# Designing a minibinder against ACR from Marinomonas spartinae

A tryptophan on a strand of the target, ACR, marks this binding site, alongside a helix bearing two adjacent arginines. All structures and effects on binding described here come from computational prediction, not from experiments.

Target sequence: MLRKRFYPQKRWSVPKKAILSVCIFLLINAPFSQGTEITKHCDLYFSNGVRLEAVPTAETNAQRRKGLSNRKNAGAGMLFVYPEAAPREFWMHNTLIPLTAGFLDANGVIINLAHMKPNTDTLHKSVQPAKTVLELGEGGFKKYGLKKGVRLEMTVCLQKG

Starting binder, 71 residues: MDKFLEKFAEKYGEDEAEFIAEFYEELAEIEDAEEFEEVLEEFYRENSYDSDLYEFRQIMEFIFENFFLGA

Predicted starting complex, target first:
Amino acid sequence: MLRKRFYPQKRWSVPKKAILSVCIFLLINAPFSQGTEITKHCDLYFSNGVRLEAVPTAETNAQRRKGLSNRKNAGAGMLFVYPEAAPREFWMHNTLIPLTAGFLDANGVIINLAHMKPNTDTLHKSVQPAKTVLELGEGGFKKYGLKKGVRLEMTVCLQKG
Amino acid sequence: MDKFLEKFAEKYGEDEAEFIAEFYEELAEIEDAEEFEEVLEEFYRENSYDSDLYEFRQIMEFIFENFFLGA
């Protein structure tokens, strides 16, 4: 018996008890997610000679879930680090600024870029499995010449604390 | 102590386990599988921002299989 594991945004059936659970959930849905603070910053060295300094690095599920949301500017951007390469599907839910995502494979090679509009639920996909994702502010990838085929060759990280 | 939360923390880290623990008792009251999956999806949707949805689908599958089904 096959079960659907994918949950599209709009569903036809409305659960009888979902209204009560949703109301309670929304009322207690305050951000008490401890451990979402970035504690690691990395210098990123690319094959084209570019160095990005002190990039906030998200390496836990909690840190990656928050991303750059609630920021008024991208700052130094953010590096998302995953334990394994996999298909990635980024969105900009409750994210106030435009961002560009660069998807990197397991060898650190930029696979593709995705330009992401603020406050959209549009899915932006890696075209191949990605093990890291770099987010920069609008125009950041172009400014540094970071395009498909450029490789992140080395990271040097400083852990706070 | 809850063996699910310990197993979850080993796989996804203590911070994500603490995040789920805030919702754990509400999830435990849901007996219908379709309702469980819908409530869990809404929980993650409302608490996921500039982030990767593929990762969260994997986590939601782990919760469904190891908490709801008891596997």

The binder's loop 48–52, between helices 3 and 4, lies against target W91 and R65, while helix 4 reaches target R64 and E89. Each round alters the parent sequence, meaning the best design so far. Residues belong to the binder unless marked as the target's.

1. Neither E41 in helix 3 nor E65 in helix 4 has a lasting contact with the target. What do E41V and E65K do?

Result: Predicted binding is about the same, and the parent sequence stays. V41 meets target F6, a hydrophobic contact with no evident net benefit, while K65 remains unengaged.

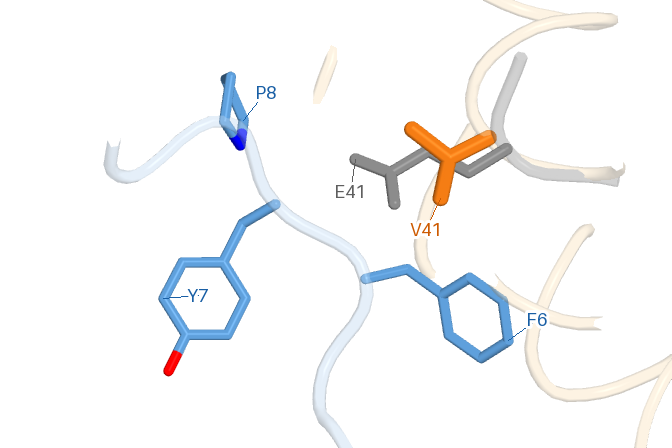
E41V near target F6, Y7 and P8, with the old side chain gray, the new one orange and target residues blue. Each close-up shows one of several predicted models, with close polar atoms joined by dashes; the text counts only contacts that most of the models share.

2. Loop residue S48 rests against target R65. What follows from S48G?

Result: The variant is predicted to bind much worse and cannot be placed reliably on the target. Glycine removes the side chain and frees the backbone, which may unsettle the loop.

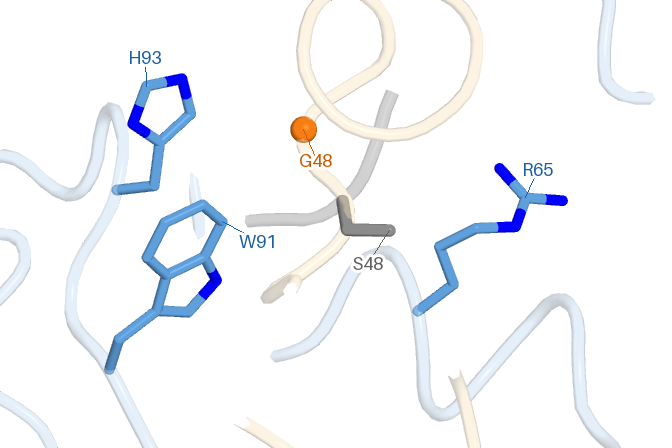
S48G, overlaid on the parent's pose, with target R65, W91 and H93.

3. L53 in helix 4 touches target W91 and L123 and pairs backbones with target E89; E38 in helix 3 has no stable partner. How do E38S and L53V fare?

Result: They are predicted to strengthen binding, and both enter the parent sequence. In a shifted pose, V53 keeps leucine's contacts, S38 meets target V14, and D50 adds contacts with target T95 and L99. The smaller valine may let the loop settle closer, though neither replacement is tested alone.

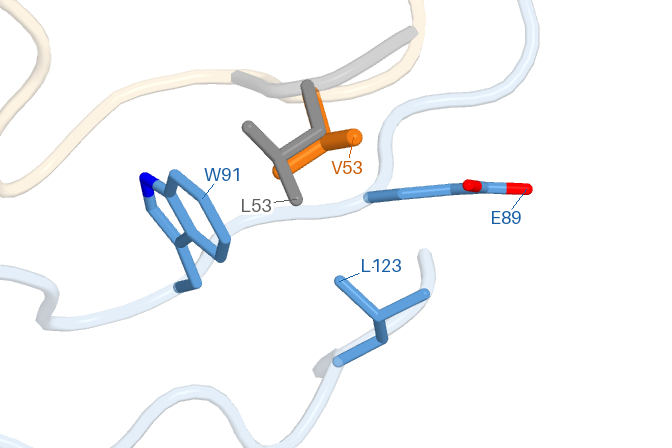
L53V with target E89, W91 and L123.

4. F56 in helix 4 now lies against target W91. What is the effect of F56N?

Result: This replacement is expected to help and is carried forward. N56 only grazes target Y7 and R65, but E41 and V53 now reach target Y7. Removing the bulky ring perhaps makes room for them.

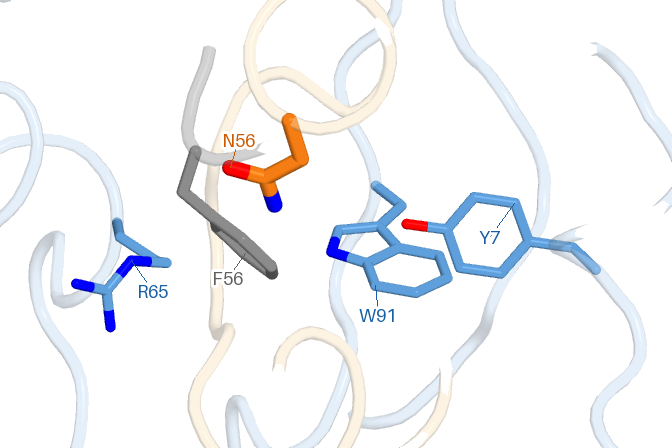
F56N with target Y7, R65 and W91.

5. Loop residue D52 forms a salt bridge with target R88 and hydrogen-bonds to the backbone of target E89; E61 in helix 4 touches target L2. What happens with D52H and E61R?

Result: Predicted binding is far worse, with no dependable pose. Losing the acid beside target R88 is a plausible cause, although E61R may contribute.

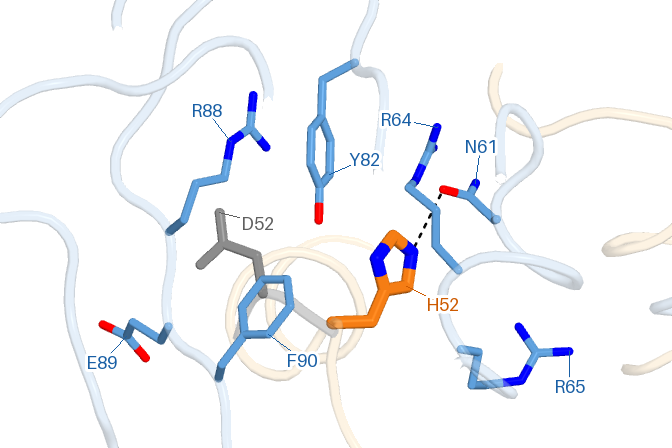
D52H with target residues including R88, E89 and F90.

6. E42 in helix 3 touches target W12, while R57 in helix 4 touches target R3 and pairs with the charge of target E89. How do E42F and R57P compare?

Result: The pair is expected to hurt greatly, and the binder's placement becomes uncertain. Proline cannot make the salt bridge and may distort the helix; the share of E42F is unknown.

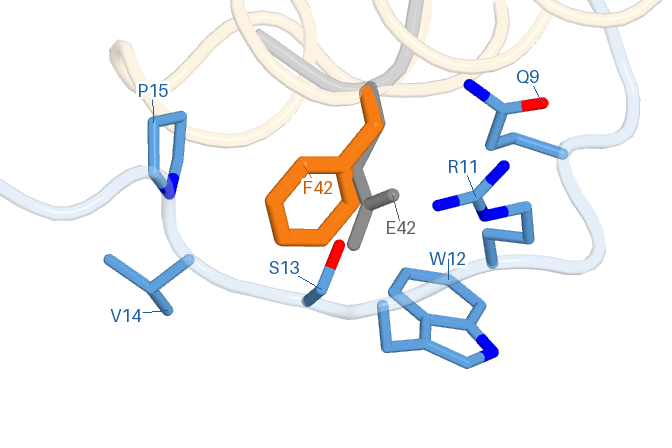
E42F, overlaid on the parent's pose, near target R11, W12 and S13.

7. E41 contacts target F6 and Y7. Loop residue Y49 lies against target K66, S69 and N94, its backbone bonded to target R65 and W91. What do E41D and Y49F change?

Result: They are predicted to weaken binding sharply. D41 loses contact, and F49 keeps its backbone bonds but leaves target K66. Either the shorter acid or the missing hydroxyl could be responsible.

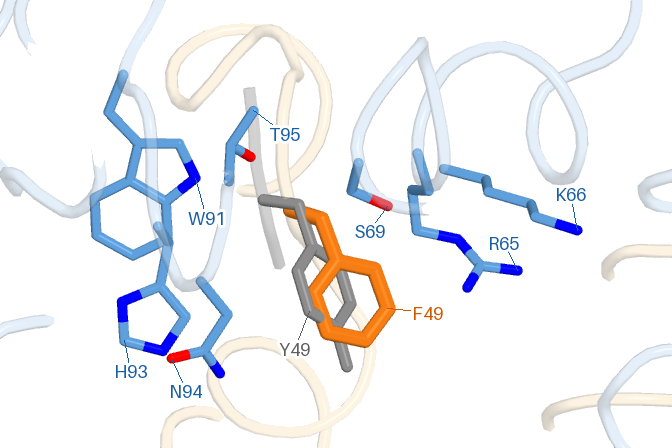
Y49F with target residues including K66, S69 and N94.

8. Loop residue S51 touches target R65 and pairs backbones with target W91; F43 in helix 3 makes no regular contact. What comes of F43H and S51D?

Result: This design is predicted to bind worse. D51 keeps serine's contacts and adds target R64, but the pose shifts and helix 3 loses contacts with target F6. Aspartate may crowd the loop, or histidine may disturb the binder's own packing.

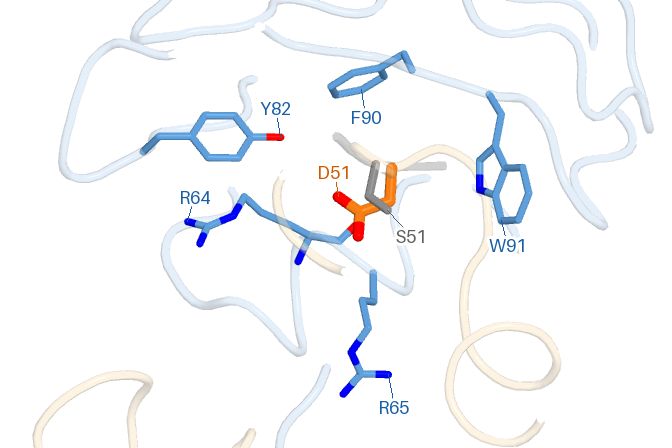
S51D with target R64, R65, Y82, F90 and W91.

9. Loop residue D50 hydrogen-bonds to target L68, S69 and T95, close to the like charge of target E135. S51 adjoins target R65 and W91. How do D50N and S51G fare?

Result: Binding is predicted to weaken greatly. As the pose moves, N50 bonds to target E135 but loses the bond to target S69 and one to target T95, and G51 leaves target R65. Relieving the repulsion apparently cannot offset these losses or a looser loop.

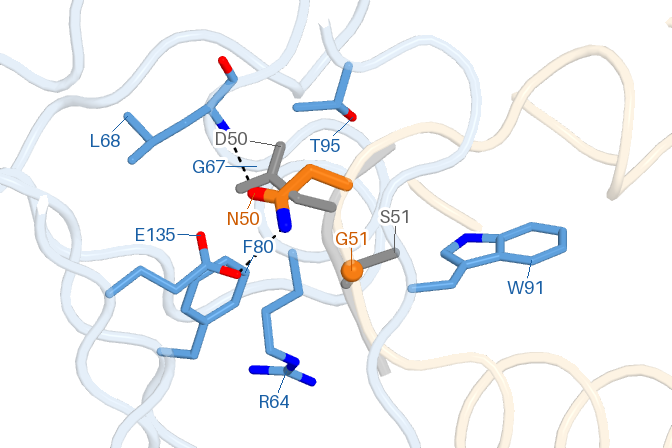
D50N and S51G with target residues including L68, W91, T95 and E135.

10. E25 in helix 2 has no consistent target partner, and R57 makes its salt bridge with target E89. What do E25R and R57N do?

Result: The variant is predicted to bind far worse. R25 stays unengaged, while N57 contacts target F6 and Y7 instead of its old partners. The lost salt bridge is a likely cause, consistent with round 6.

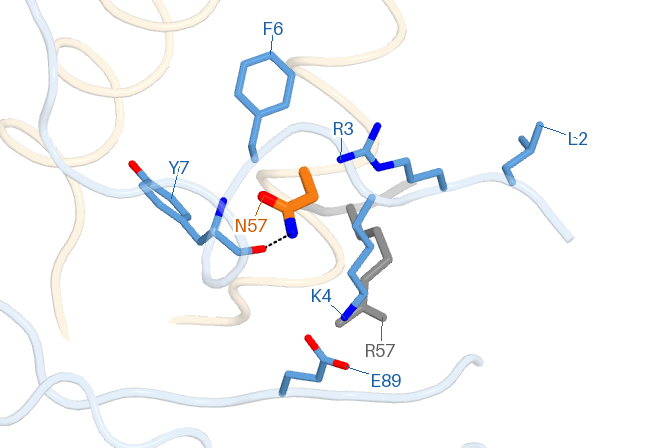
R57N with target residues including R3, F6, Y7 and E89.

11. In helix 3, R45 touches target W12 and H93 and forms a salt bridge with target D121; E46 brushes target W12 and N94. What follows from R45E and E46G?

Result: These replacements are expected to hurt badly. The pose shifts, leaving E45 against only target W91 and G46 without a partner. The reversed charge probably disfavors target D121, and glycine may destabilize the helix.

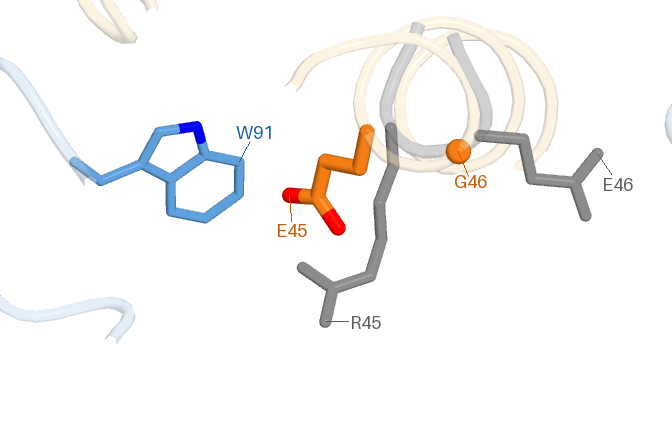
R45E and E46G by target W91, with the old binder overlaid on the new pose.

12. E37 in helix 3 touches target F6, and M60 in helix 4 touches target F6 and Y7. What happens with E37D and M60F?

Result: Weaker binding is predicted. D37 gains a salt bridge with target R5 and a hydrogen bond to target Y7, while F60 only skims target R5. The shifted pose costs E41 and V53 contacts with that stretch, perhaps outweighing the gains.

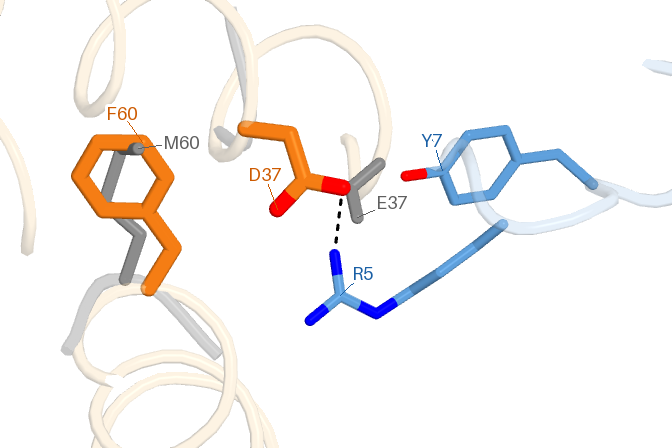
E37D and M60F by target R5 and Y7, with the old binder overlaid on the new pose.

13. E16 in helix 2 touches target N61 and forms a salt bridge with target R65; F8 in helix 1 has no persistent contact. How do F8L and E16S fare?

Result: The design is predicted to bind better and becomes the parent sequence. S16 gives up the salt bridge and just reaches target N61, but the pose shifts and D15 hydrogen-bonds to the backbone of target N61 and A62. Serine may allow helix 2 closer, though F8L could also matter.

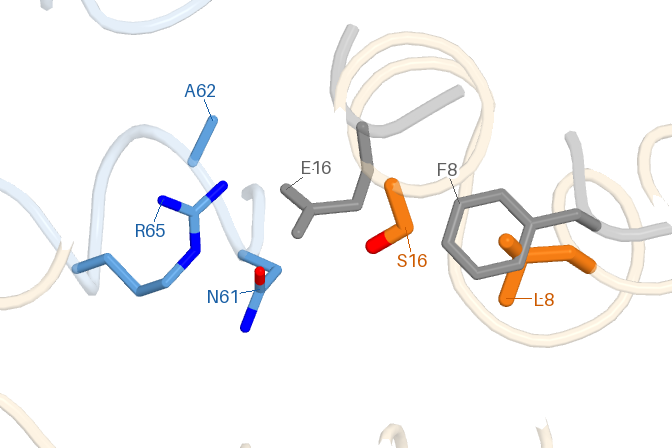
E16S and F8L with target N61, A62 and R65.

14. E55 in helix 4 forms a salt bridge with target R64, hydrogen-bonds to target N61 and touches target Y82. What does E55Q do?

Result: It is predicted to weaken binding severely, and no credible pose emerges. Glutamine has nearly the same shape as glutamate, so the charge appears to be what counts.

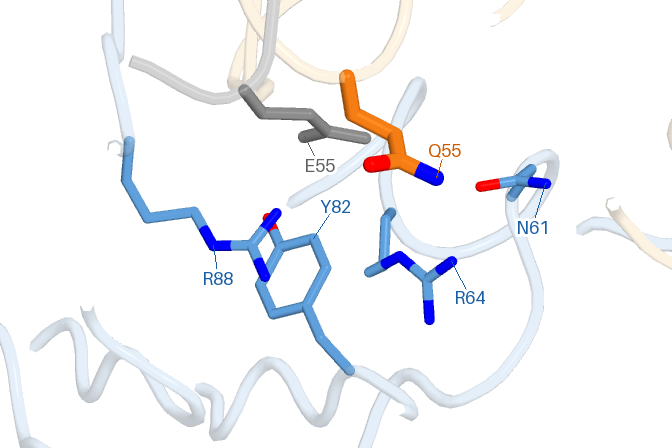
E55Q with target N61, R64, Y82 and R88.

15. E35 in helix 3 now lacks a stable contact, while E55 engages target N61, R64 and Y82. What about E35Y with E55S?

Result: Much worse binding is predicted, without a trustworthy placement. Loss of the charge at 55 would explain this as it does round 14, although E35Y is not tested separately.

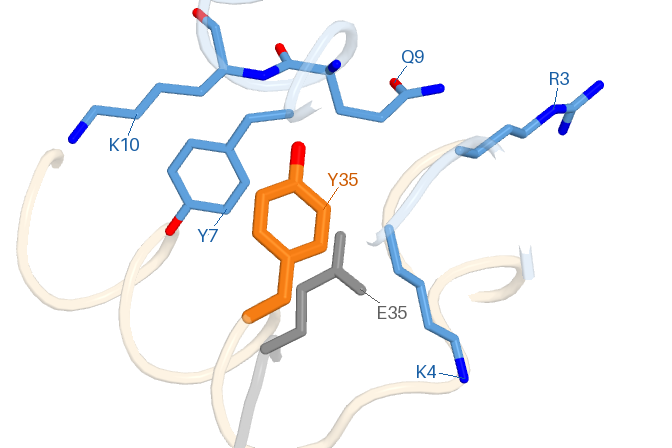
E35Y, overlaid on the parent's pose, near target R3, K4, Y7, Q9 and K10.

16. D52 sits against target R88 and F90 and bonds to target R88 and E89. What is the effect of D52F alone?

Result: It is expected to hurt greatly, leaving the pose unresolved. Together with round 5, this suggests that a ring cannot stand in for a small acid beside the target's arginine.

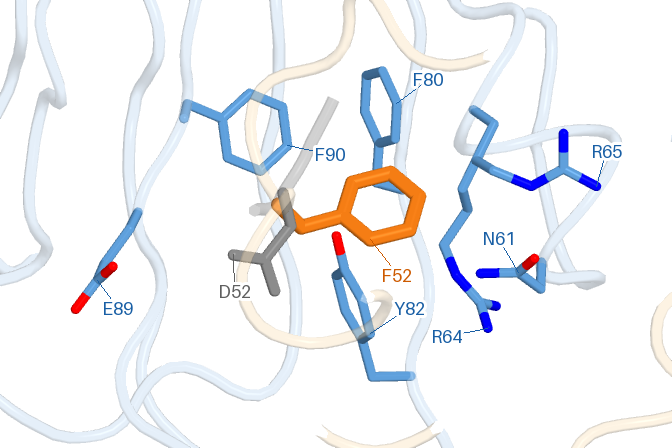
D52F, overlaid on the parent's pose, with target residues including Y82, E89 and F90.

17. D50 bonds to target L68, S69 and T95, and V53 rests on target W91 and L123. How do D50Q and V53N compare?

Result: The pair is predicted to bind much worse. In a shifted pose, Q50 bonds to target E135 but no longer to target S69 or T95, resembling round 9. N53 keeps valine's contacts, yet its polar amide may suit those hydrophobic neighbors poorly. Either replacement could account for the loss.

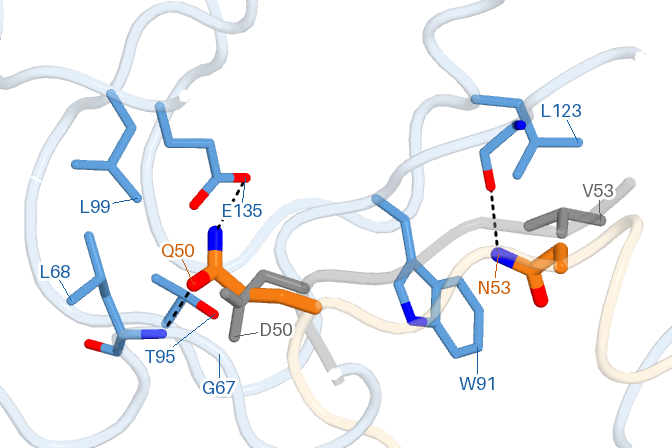
D50Q and V53N with target residues including W91, T95, L123 and E135.

The best design overall comes from round 13. It carries F8L, E16S, E38S, L53V and F56N and is predicted to bind far better than the start.

Final sequence: MDKFLEKLAEKYGEDSAEFIAEFYEELAEIEDAEEFESVLEEFYRENSYDSDVYENRQIMEFIFENFFLGA

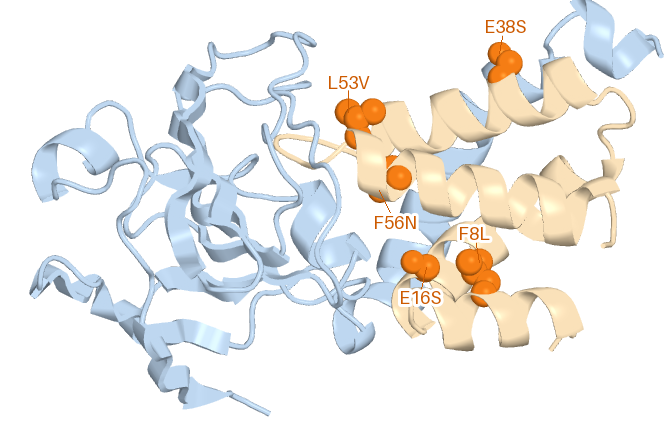
The final complex, with the target pale blue, the binder pale orange and side chains that differ from the start as orange spheres.

The predictions favor an interface carried by loop 48–52 and the beginning of helix 4. The clearest evidence, from single replacements, supports acids at 52 and 55 facing target R88 and R64, serine over glycine at 48, and asparagine over phenylalanine at 56, which ends up bonded to target N61.

Paired replacements suggest, less firmly, keeping Y49, D50 and S51, and arginines at 45 and 57 opposite target D121 and E89. They also point to a compact hydrophobic residue at 53 against target W91 and L123, and a small one at 16, beside the bonds that D15 makes to the target's backbone.

The predictions disfavor removing the charges at 45, 52, 55 and 57, putting glycine or proline in or near the loop, and exchanging D50 for an amide, despite its acidic neighbor. Contacts with the target's N-terminal stretch seem a poor foundation, since they come and go and are absent from the final modelled interface.